The most distinctive residue at this site is a phenylalanine that closes the target chain, just past a strand and near a cysteine-containing loop. The target is an archaeal RNHCP domain-containing protein, possibly just one domain of it, and the binder is a nanobody.

Target: MSEDEPVPYEVESRVSPPPAHCPHCNSLLPDDLGILECVTCSAQVKVEHFPTREAWMKEKVTCPSCNHVLVAGVDTRPADIRCSKCKHEFTLSKKIIKVEIECPACDRSLRITQRPGERKLRCPACMEIFKISF

Starting nanobody: QVQLVESGGGLVQAGGTLKLSCAASGSITRINYMAWYRQAPGKQRELVASIWFDDGTKYADSVKGRFTISKDNAENTLYLRMNSLKPEDTAVYYCKALITTRGRARVYWGQGTQVTVSS

Structure prediction before any mutation:
């Protein structure tokens, strides 16, 4: 067993593409660009957004090891980044998107991570269990 | 903008039957949940019946065996078939839905439809 391997560092990107929906079933597509697979119906859908690719290329990122500010220089996420100053490697991960949804039983607002597919949730206020799909 | 519109209410004799409809319109990605609520004068609004996207249903005890909830996914329409109506069923009936639009899920209410059951 190797117990000496360093734990990789992760830095969350501040840029995400606009949400996109499958033209076949209208379900939320993965939060990405390129040729995507719909989680619900398995259709392949090409999604492009040039302003997002530009923003990813130019994104400034602080190295978590040495605090040097880098330009990512990569138009995809996640991206593997090597700091030009200290040579440390870290992952520039996709932005986590939070959205507000309302409990169907008590109408309280909940804030959850937006992701494709069905979610089963428990309302923390009234304890109602319900399903949601984007 | 999402809108819910109820119809089918009216005056009926005790023992009679009514069918309520609720049509959802607007930019709808998914209807996750729909329900009928009712409110009699001076009382709190109460759940009558609900149906989930996977066709799971719930009914209030006071309507079990008499009322049936159903939906038409192609028409985005919710139904409530009410049999063996009693004067105690007299109320304004409201449609409620949890609807996803562009990655957000919000609760919507209709304007209500009056059901009056005479003795």
């Amino acid at each position: 067993m190797s117990e000496d391997e360093p734990v990789p560092y992760e830095v969350e990107s501040r840029v995400s593409p606009p949400p996109a929906h499958c033209p076949h079933c209208n379900s939320l597509l993965p939060d990405d660009l390129g040729i995507l697979e719909c989680v619900t119906c398995s259709a392949q859908v090409k999604v492009e957004h040039f302003p997002t690719r530009e923003a990813w290329m130019k994104e400034k990122v602080t190295c978590p090891s040495c605090n040097h500010v880098l330009v990512a220089g990569v138009d995809t996420r996640p991206a593997d980044i090597r700091c030009s100053k200290c040579k440390h490697e870290f992952t520039l991960s996709k932005k986590i998107i939070k959205v507000e949804i309302e409990c169907p039983a008590c109408d309280r607002s909940l804030r959850i991570t937006q992701r494709p597919g069905e979610r089963k949730l428990r309302c923390p206020a009234c304890m109602e269990i319900f399903k949601i799909s984007f | 903008q999402v809108q819910l519109v109820e119809s089918g209410g009216g005056l009926v004799q005790a023992g009679g039957t009514l069918k309520l409809s609720c049509a959802a319109s607007g930019s709808i990605t998914r209807i996750n949940y729909m329900a009928w609520y009712r409110q009699a004068p001076g009382k709190q609004r109460e759940l009558v019946a609900s149906i989930w996207f996977d066709d799971g249903t719930k009914y209030a005890d006071s309507v079990k065996g008499r009322f049936t909830i159903s939906k038409d996914n192609a028409e985005n329409t919710l139904y409530l078939r009410m049999n063996s109506l009693k004067p105690e069923d007299t109320a304004v009936y409201y449609c409620k839905a949890l609807i996803t639009t562009r990655g957000r899920a919000r609760v919507y209410w209709g304007q209500g439809t009056q059901v009056t059951v005479s003795s």

The structures here are models, so read every effect on binding as a prediction rather than a measurement. Residues are numbered sequentially along each chain, not by an antibody scheme. Edits always refer to the binder, and each variant is compared with the baseline, the best design up to that point.

## Variant 1: Y33F/L98P

Y33 in CDR1 rests on target P104, and L98 in CDR3 touches target P104 and F130. Predicted affinity falls sharply, and the variant finds no reliable placement. Proline may distort CDR3, although the lost tyrosine hydroxyl could also matter.

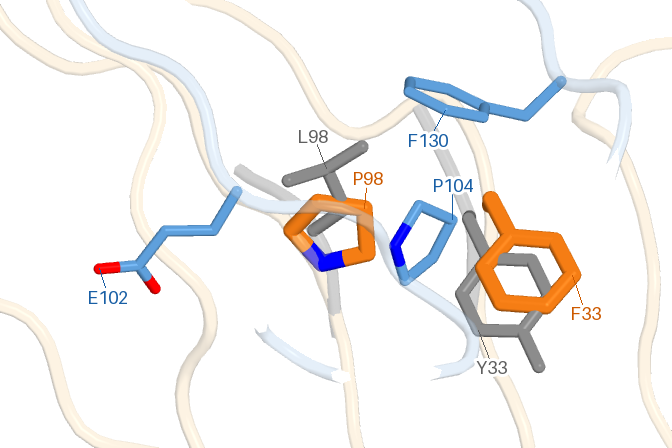
Y33F/L98P is laid onto the earlier pose near target E102, P104 and F130, with old side chains gray, new ones orange and target residues blue. In every panel, a dashed line is a polar contact in that particular model; only those that persist from model to model count as bonds in the text.

## Variant 2: T29S/R30S

In CDR1, T29 touches target N26, while R30 hydrogen-bonds to target S27 and S133. The variant is expected to be a weaker binder. Its position is uncertain, perhaps because the serines offer too little surface to hold this loop against the target.

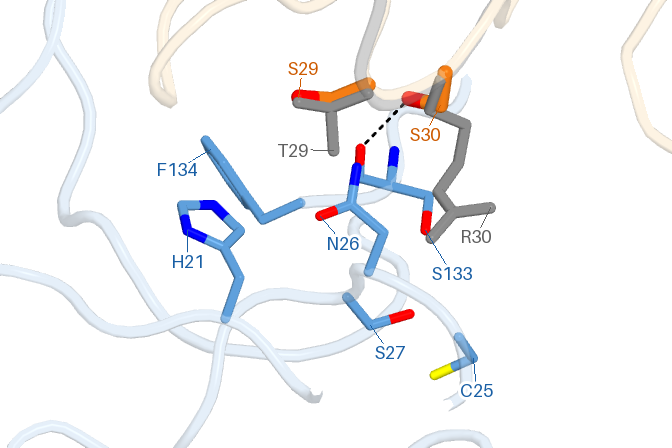
T29S/R30S is shown with target N26, S27 and S133.

## Variant 3: N32G/L98I/R102H

N32 in CDR1 lies against target I132 and bonds to the backbone of target S133. In CDR3, L98 covers target P104 and F130, and R102 grazes target H21. The modelled interface deteriorates badly, leaving no dependable pose. Glycine cannot make a side-chain hydrogen bond, but any of these edits could be responsible.

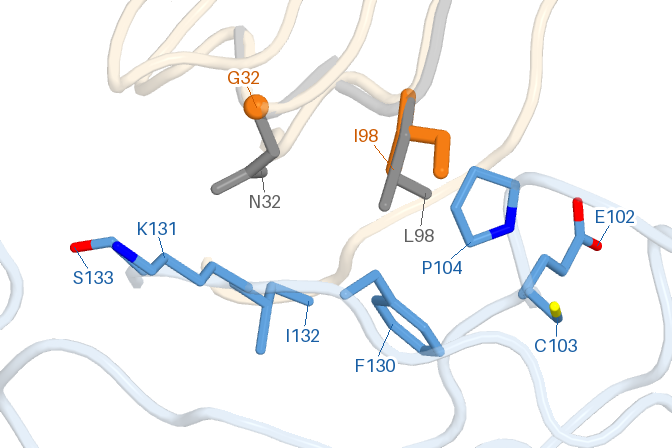
N32G and L98I are laid onto the earlier pose beside target P104, F130, I132 and S133.

## Variant 4: V107N

V107 in CDR3 touches target E102 and bonds to it through its own backbone. The variant is predicted to bind better. Asparagine keeps that bond and adds hydrogen bonds to target D107 and the backbone of target C103, although binder K96 no longer rests against target P104. An amide seems to suit these polar neighbors better than valine does. V107N enters the baseline.

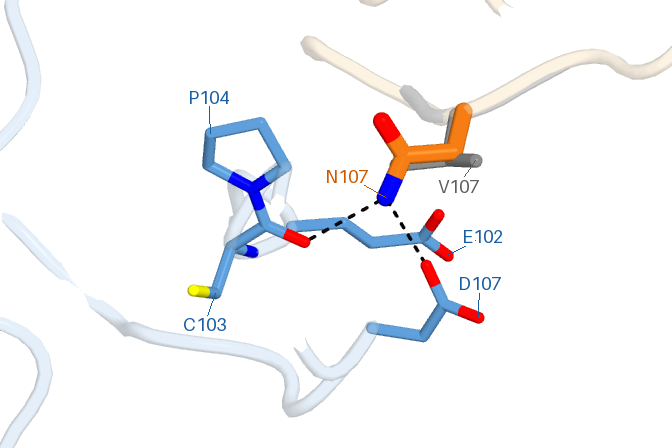
V107N is shown with target E102, C103, P104 and D107.

## Variant 5: L98K

In this baseline, L98 sits against target P104. With lysine, predicted affinity drops steeply and no convincing pose emerges. The likely cost is placing a charge against a nonpolar ring.

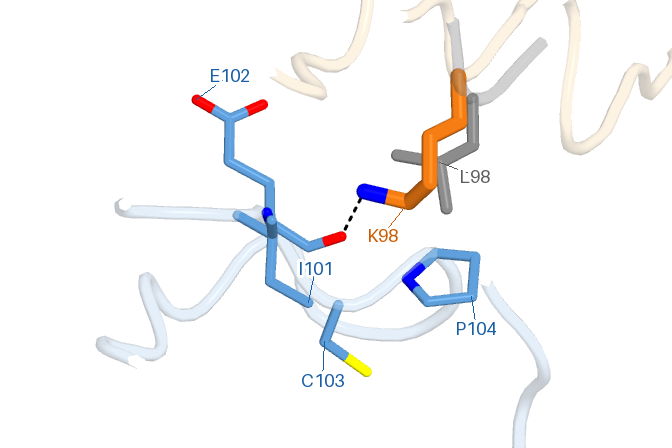
L98K is shown near target E102, C103 and P104.

## Variant 6: K96P

K96 in CDR3 forms a salt bridge with target D107 and a hydrogen bond to the backbone of target P104. The modelled interface deteriorates. Proline makes no lasting contact with the target, and the loss of lysine's long, charged reach probably explains the decline.

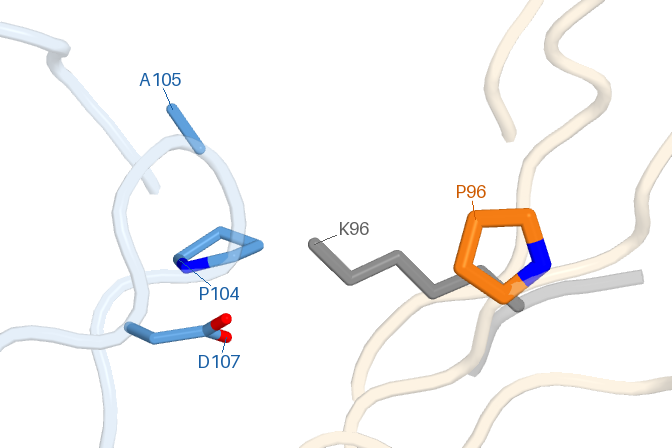
K96P is shown with target P104, A105 and D107.

## Variant 7: R30F/F53I/R104T

R30 bonds to target S27 and touches target S133. F53 in CDR2 lies against target E118 and K131 through S133, and R104 in CDR3 forms a salt bridge with target E100. This variant is expected to be a much stronger binder.

F30 spreads across target S27, T40, S133 and F134. I53 has no persistent contact, and T104 bonds to the backbone of target E100. Elsewhere, binder T100 gains a bond to the backbone of target S133, and L98 regains target F130. The new aromatic packing is a plausible cause, but no edit is tested alone. All three are carried forward.

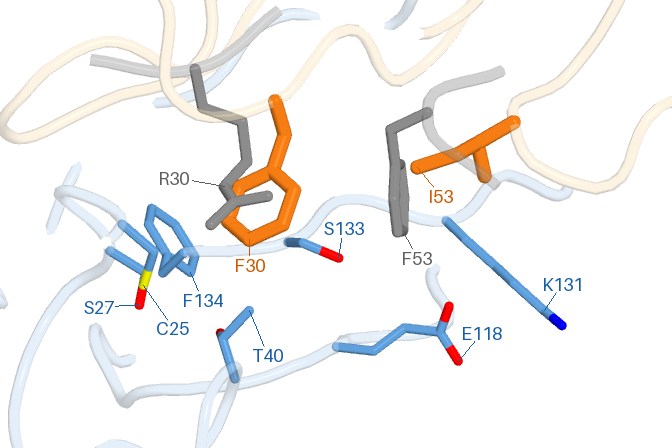
R30F and F53I are shown with target S27, T40, E118, K131, S133 and F134.

## Variant 8: N32S/R102Y

N32 touches target I132 and bonds to the backbone of target S133, while R102 now hydrogen-bonds to target H21 and N26. Predicted affinity falls. S32 bonds to the backbone of target K131 instead, Y102 only brushes target H21, and binder F30 slips off target S27 and F134. Either edit might have loosened this end of the interface.

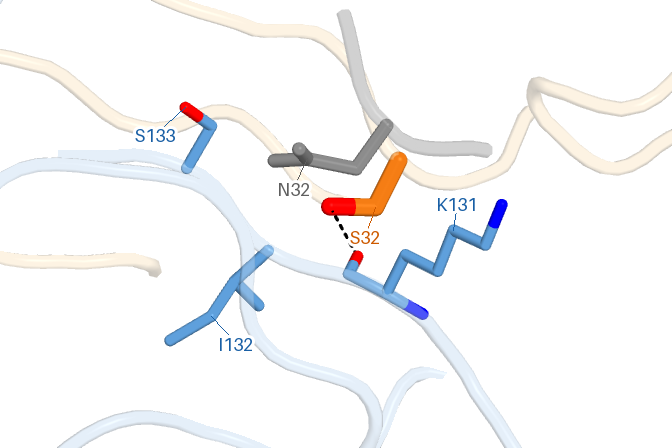
N32S is shown beside target K131, I132 and S133.

## Variant 9: T100V

T100 in CDR3 bonds to the backbone of target S133 and leans on target F134. The variant is predicted to bind far worse. Valine makes only glancing contact with target S133, and binder D54 ends up near the like-charged target E118. Since valine is about the size of threonine, the missing hydroxyl is the likely cause.

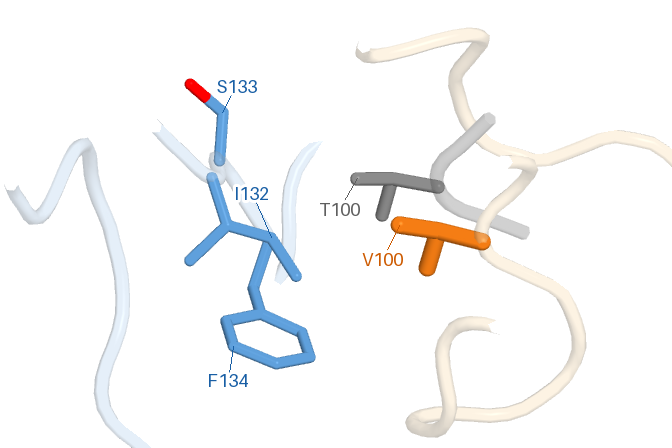
T100V is shown with target I132, S133 and F134.

## Variant 10: T29S/F30Y

T29 touches target S27, and F30 lies across target S27, T40, S133 and F134. A weaker binder is expected. S29 hydrogen-bonds to target N26 and Y30 to target S27 and T40, while binder T100 loses target F134. The new bonds may not repay the cost of taking their polar groups out of water.

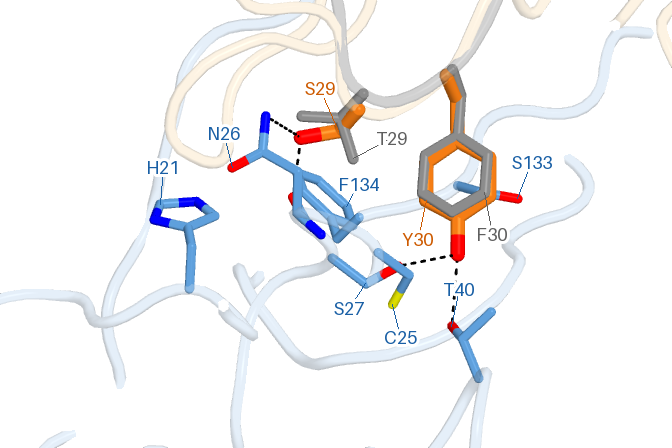
T29S/F30Y is shown with target N26, S27, T40, S133 and F134.

## Variant 11: T100I

The baseline threonine links the backbone of target S133 with the ring of target F134. Predicted affinity falls a long way. Isoleucine keeps the ring contact but cannot make the hydrogen bond, and binder D54 again approaches target E118. Packing alone appears insufficient at this position.

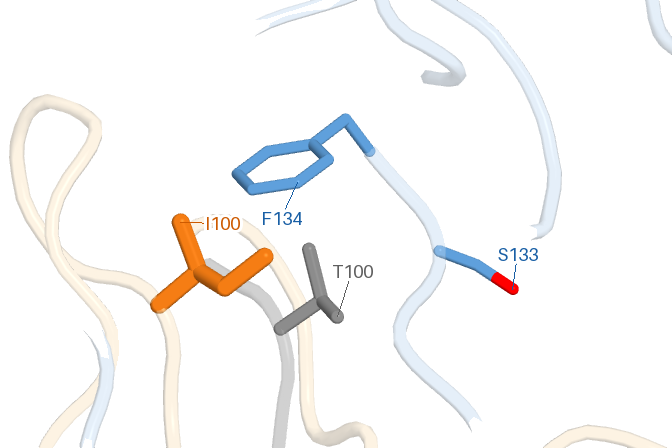
T100I is shown beside target S133 and F134.

## Variant 12: K96V/R106P

K96 engages target D107 and the backbone of target P104, and R106 in CDR3 rests on target E102. The modelled interface deteriorates severely, with no trustworthy pose. Valine removes the salt bridge, and proline may disturb the stretch of CDR3 that runs along the target strand, but their shares cannot be separated.

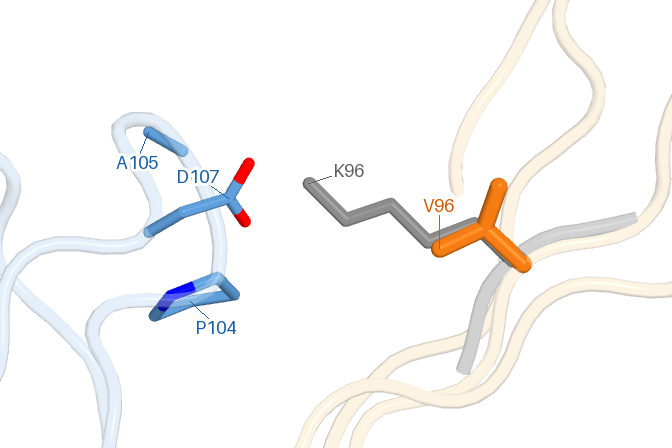
K96V is laid onto the earlier pose near target P104, A105 and D107.

## Variant 13: N107S

N107 bonds to target E102, C103 and D107. The serine variant is expected to be a far weaker binder. It hydrogen-bonds only to target E102, and binder R106 loses its contact with that residue. Taken with the earlier valine, this suggests that the position needs both the polarity and the reach of asparagine.

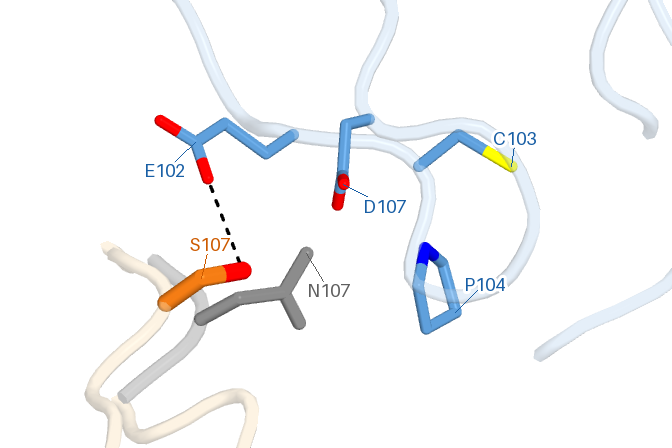
N107S is shown with target E102, C103, P104 and D107.

## Variant 14: T100K/G103Y/T104N

In CDR3, T100 contacts target S133 and F134, the G103 backbone bonds to target Q114, and T104 bonds to the backbone of target E100. The variant is predicted to bind much worse. K100 touches only target F134, Y103 skims target V99, and N104 keeps the bond that threonine made. Losing the bond to target S133 fits the other edits at binder position 100, though replacing glycine could also contribute.

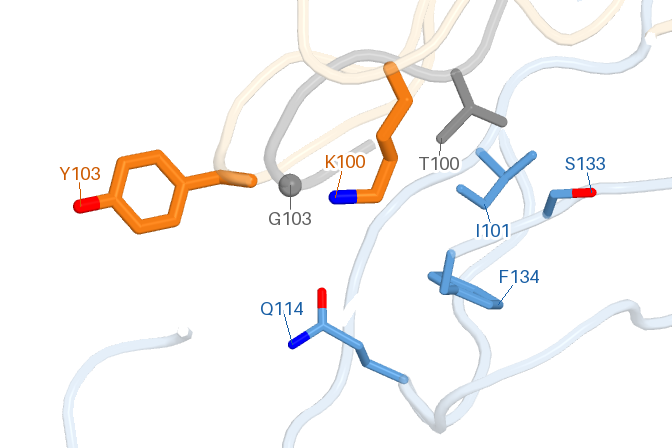
T100K and G103Y are shown with target I101, Q114, S133 and F134.

## Variant 15: T29P/R102E/R106Q

T29 touches target S27, R102 bonds to target H21 and N26, and R106 lies against target E102. Predicted affinity declines sharply. P29 hardly reaches target N26, and binder E102 touches target P19 and H21 without hydrogen bonding. Q106 keeps the old contact. A weakened hold on the target loop is plausible, as is a penalty for shedding positive charge near acidic target residues.

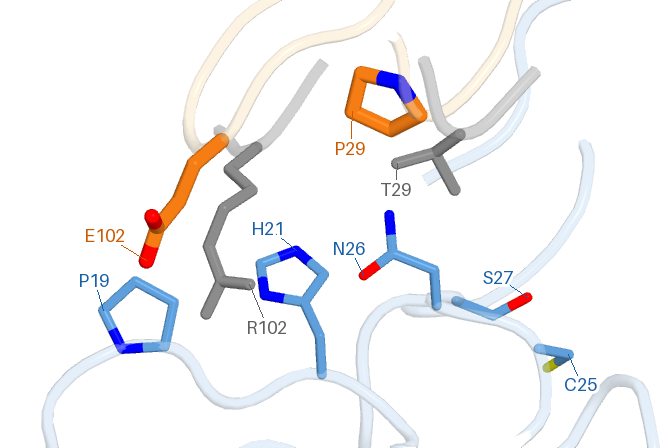
T29P and R102E are shown with target P19, H21, N26 and S27.

## Variant 16: T29V/W52I

T29 rests on target S27, and W52 in CDR2 lightly brushes target E128, I129 and F130. The modelled interface improves. V29 touches both target N26 and S27, while I52 remains peripheral. Binder K58 gains a salt bridge with target E128, and binder A105 contacts target I132. Valine may fit the loop better, or removing tryptophan may give K58 room. Both edits are kept.

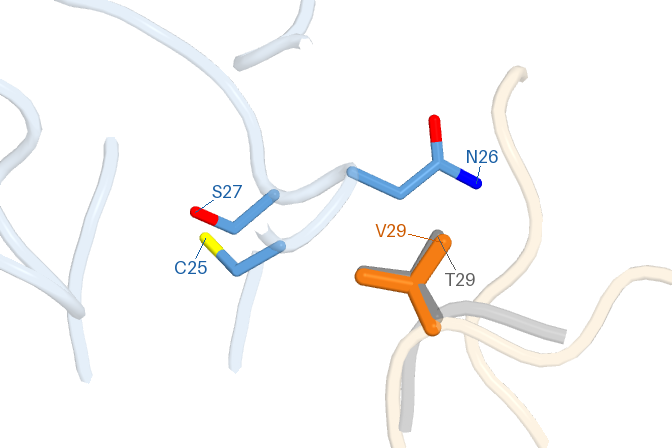
T29V is shown beside target C25, N26 and S27.

## What the target asks of a binder

The best design is variant 16, which carries T29V/R30F/W52I/F53I/R104T/V107N. It has a confidently modelled interface and is predicted to bind far better than the starting nanobody.

Final nanobody: QVQLVESGGGLVQAGGTLKLSCAASGSIVFINYMAWYRQAPGKQRELVASIIIDDGTKYADSVKGRFTISKDNAENTLYLRMNSLKPEDTAVYYCKALITTRGTARNYWGQGTQVTVSS

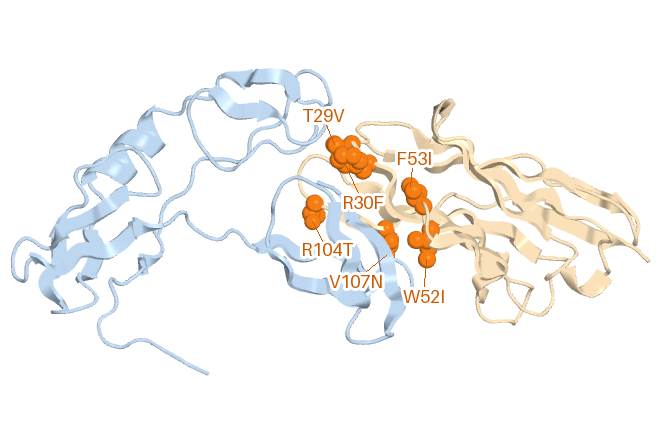
The whole final complex is shown with the target pale blue, the binder pale orange and the side chains that differ from the start as orange spheres.

The predictions favor a CDR3 that follows the target strand from E100 to C103, with precisely placed polar groups nearby. Single edits give the clearest evidence. Binder position 100 needs threonine's hydroxyl for the backbone of target S133, and position 107 suits an asparagine that reaches target C103 and D107. Position 96 favors lysine opposite target D107, and position 98 favors nonpolar leucine over lysine against target P104.

Combined edits give more tentative support to valine at binder position 29 and phenylalanine at 30, which together span the target from N26 to F134. They also support keeping N32 and R102 for their hydrogen bonds, while CDR2 positions 52 and 53 need not be aromatic.

The predictions argue against proline at the contact positions tried, a charge at 98, and nonpolar replacements at 100. Extra hydrogen bonds do not ensure higher predicted affinity, as the serine and tyrosine pair in CDR1 shows.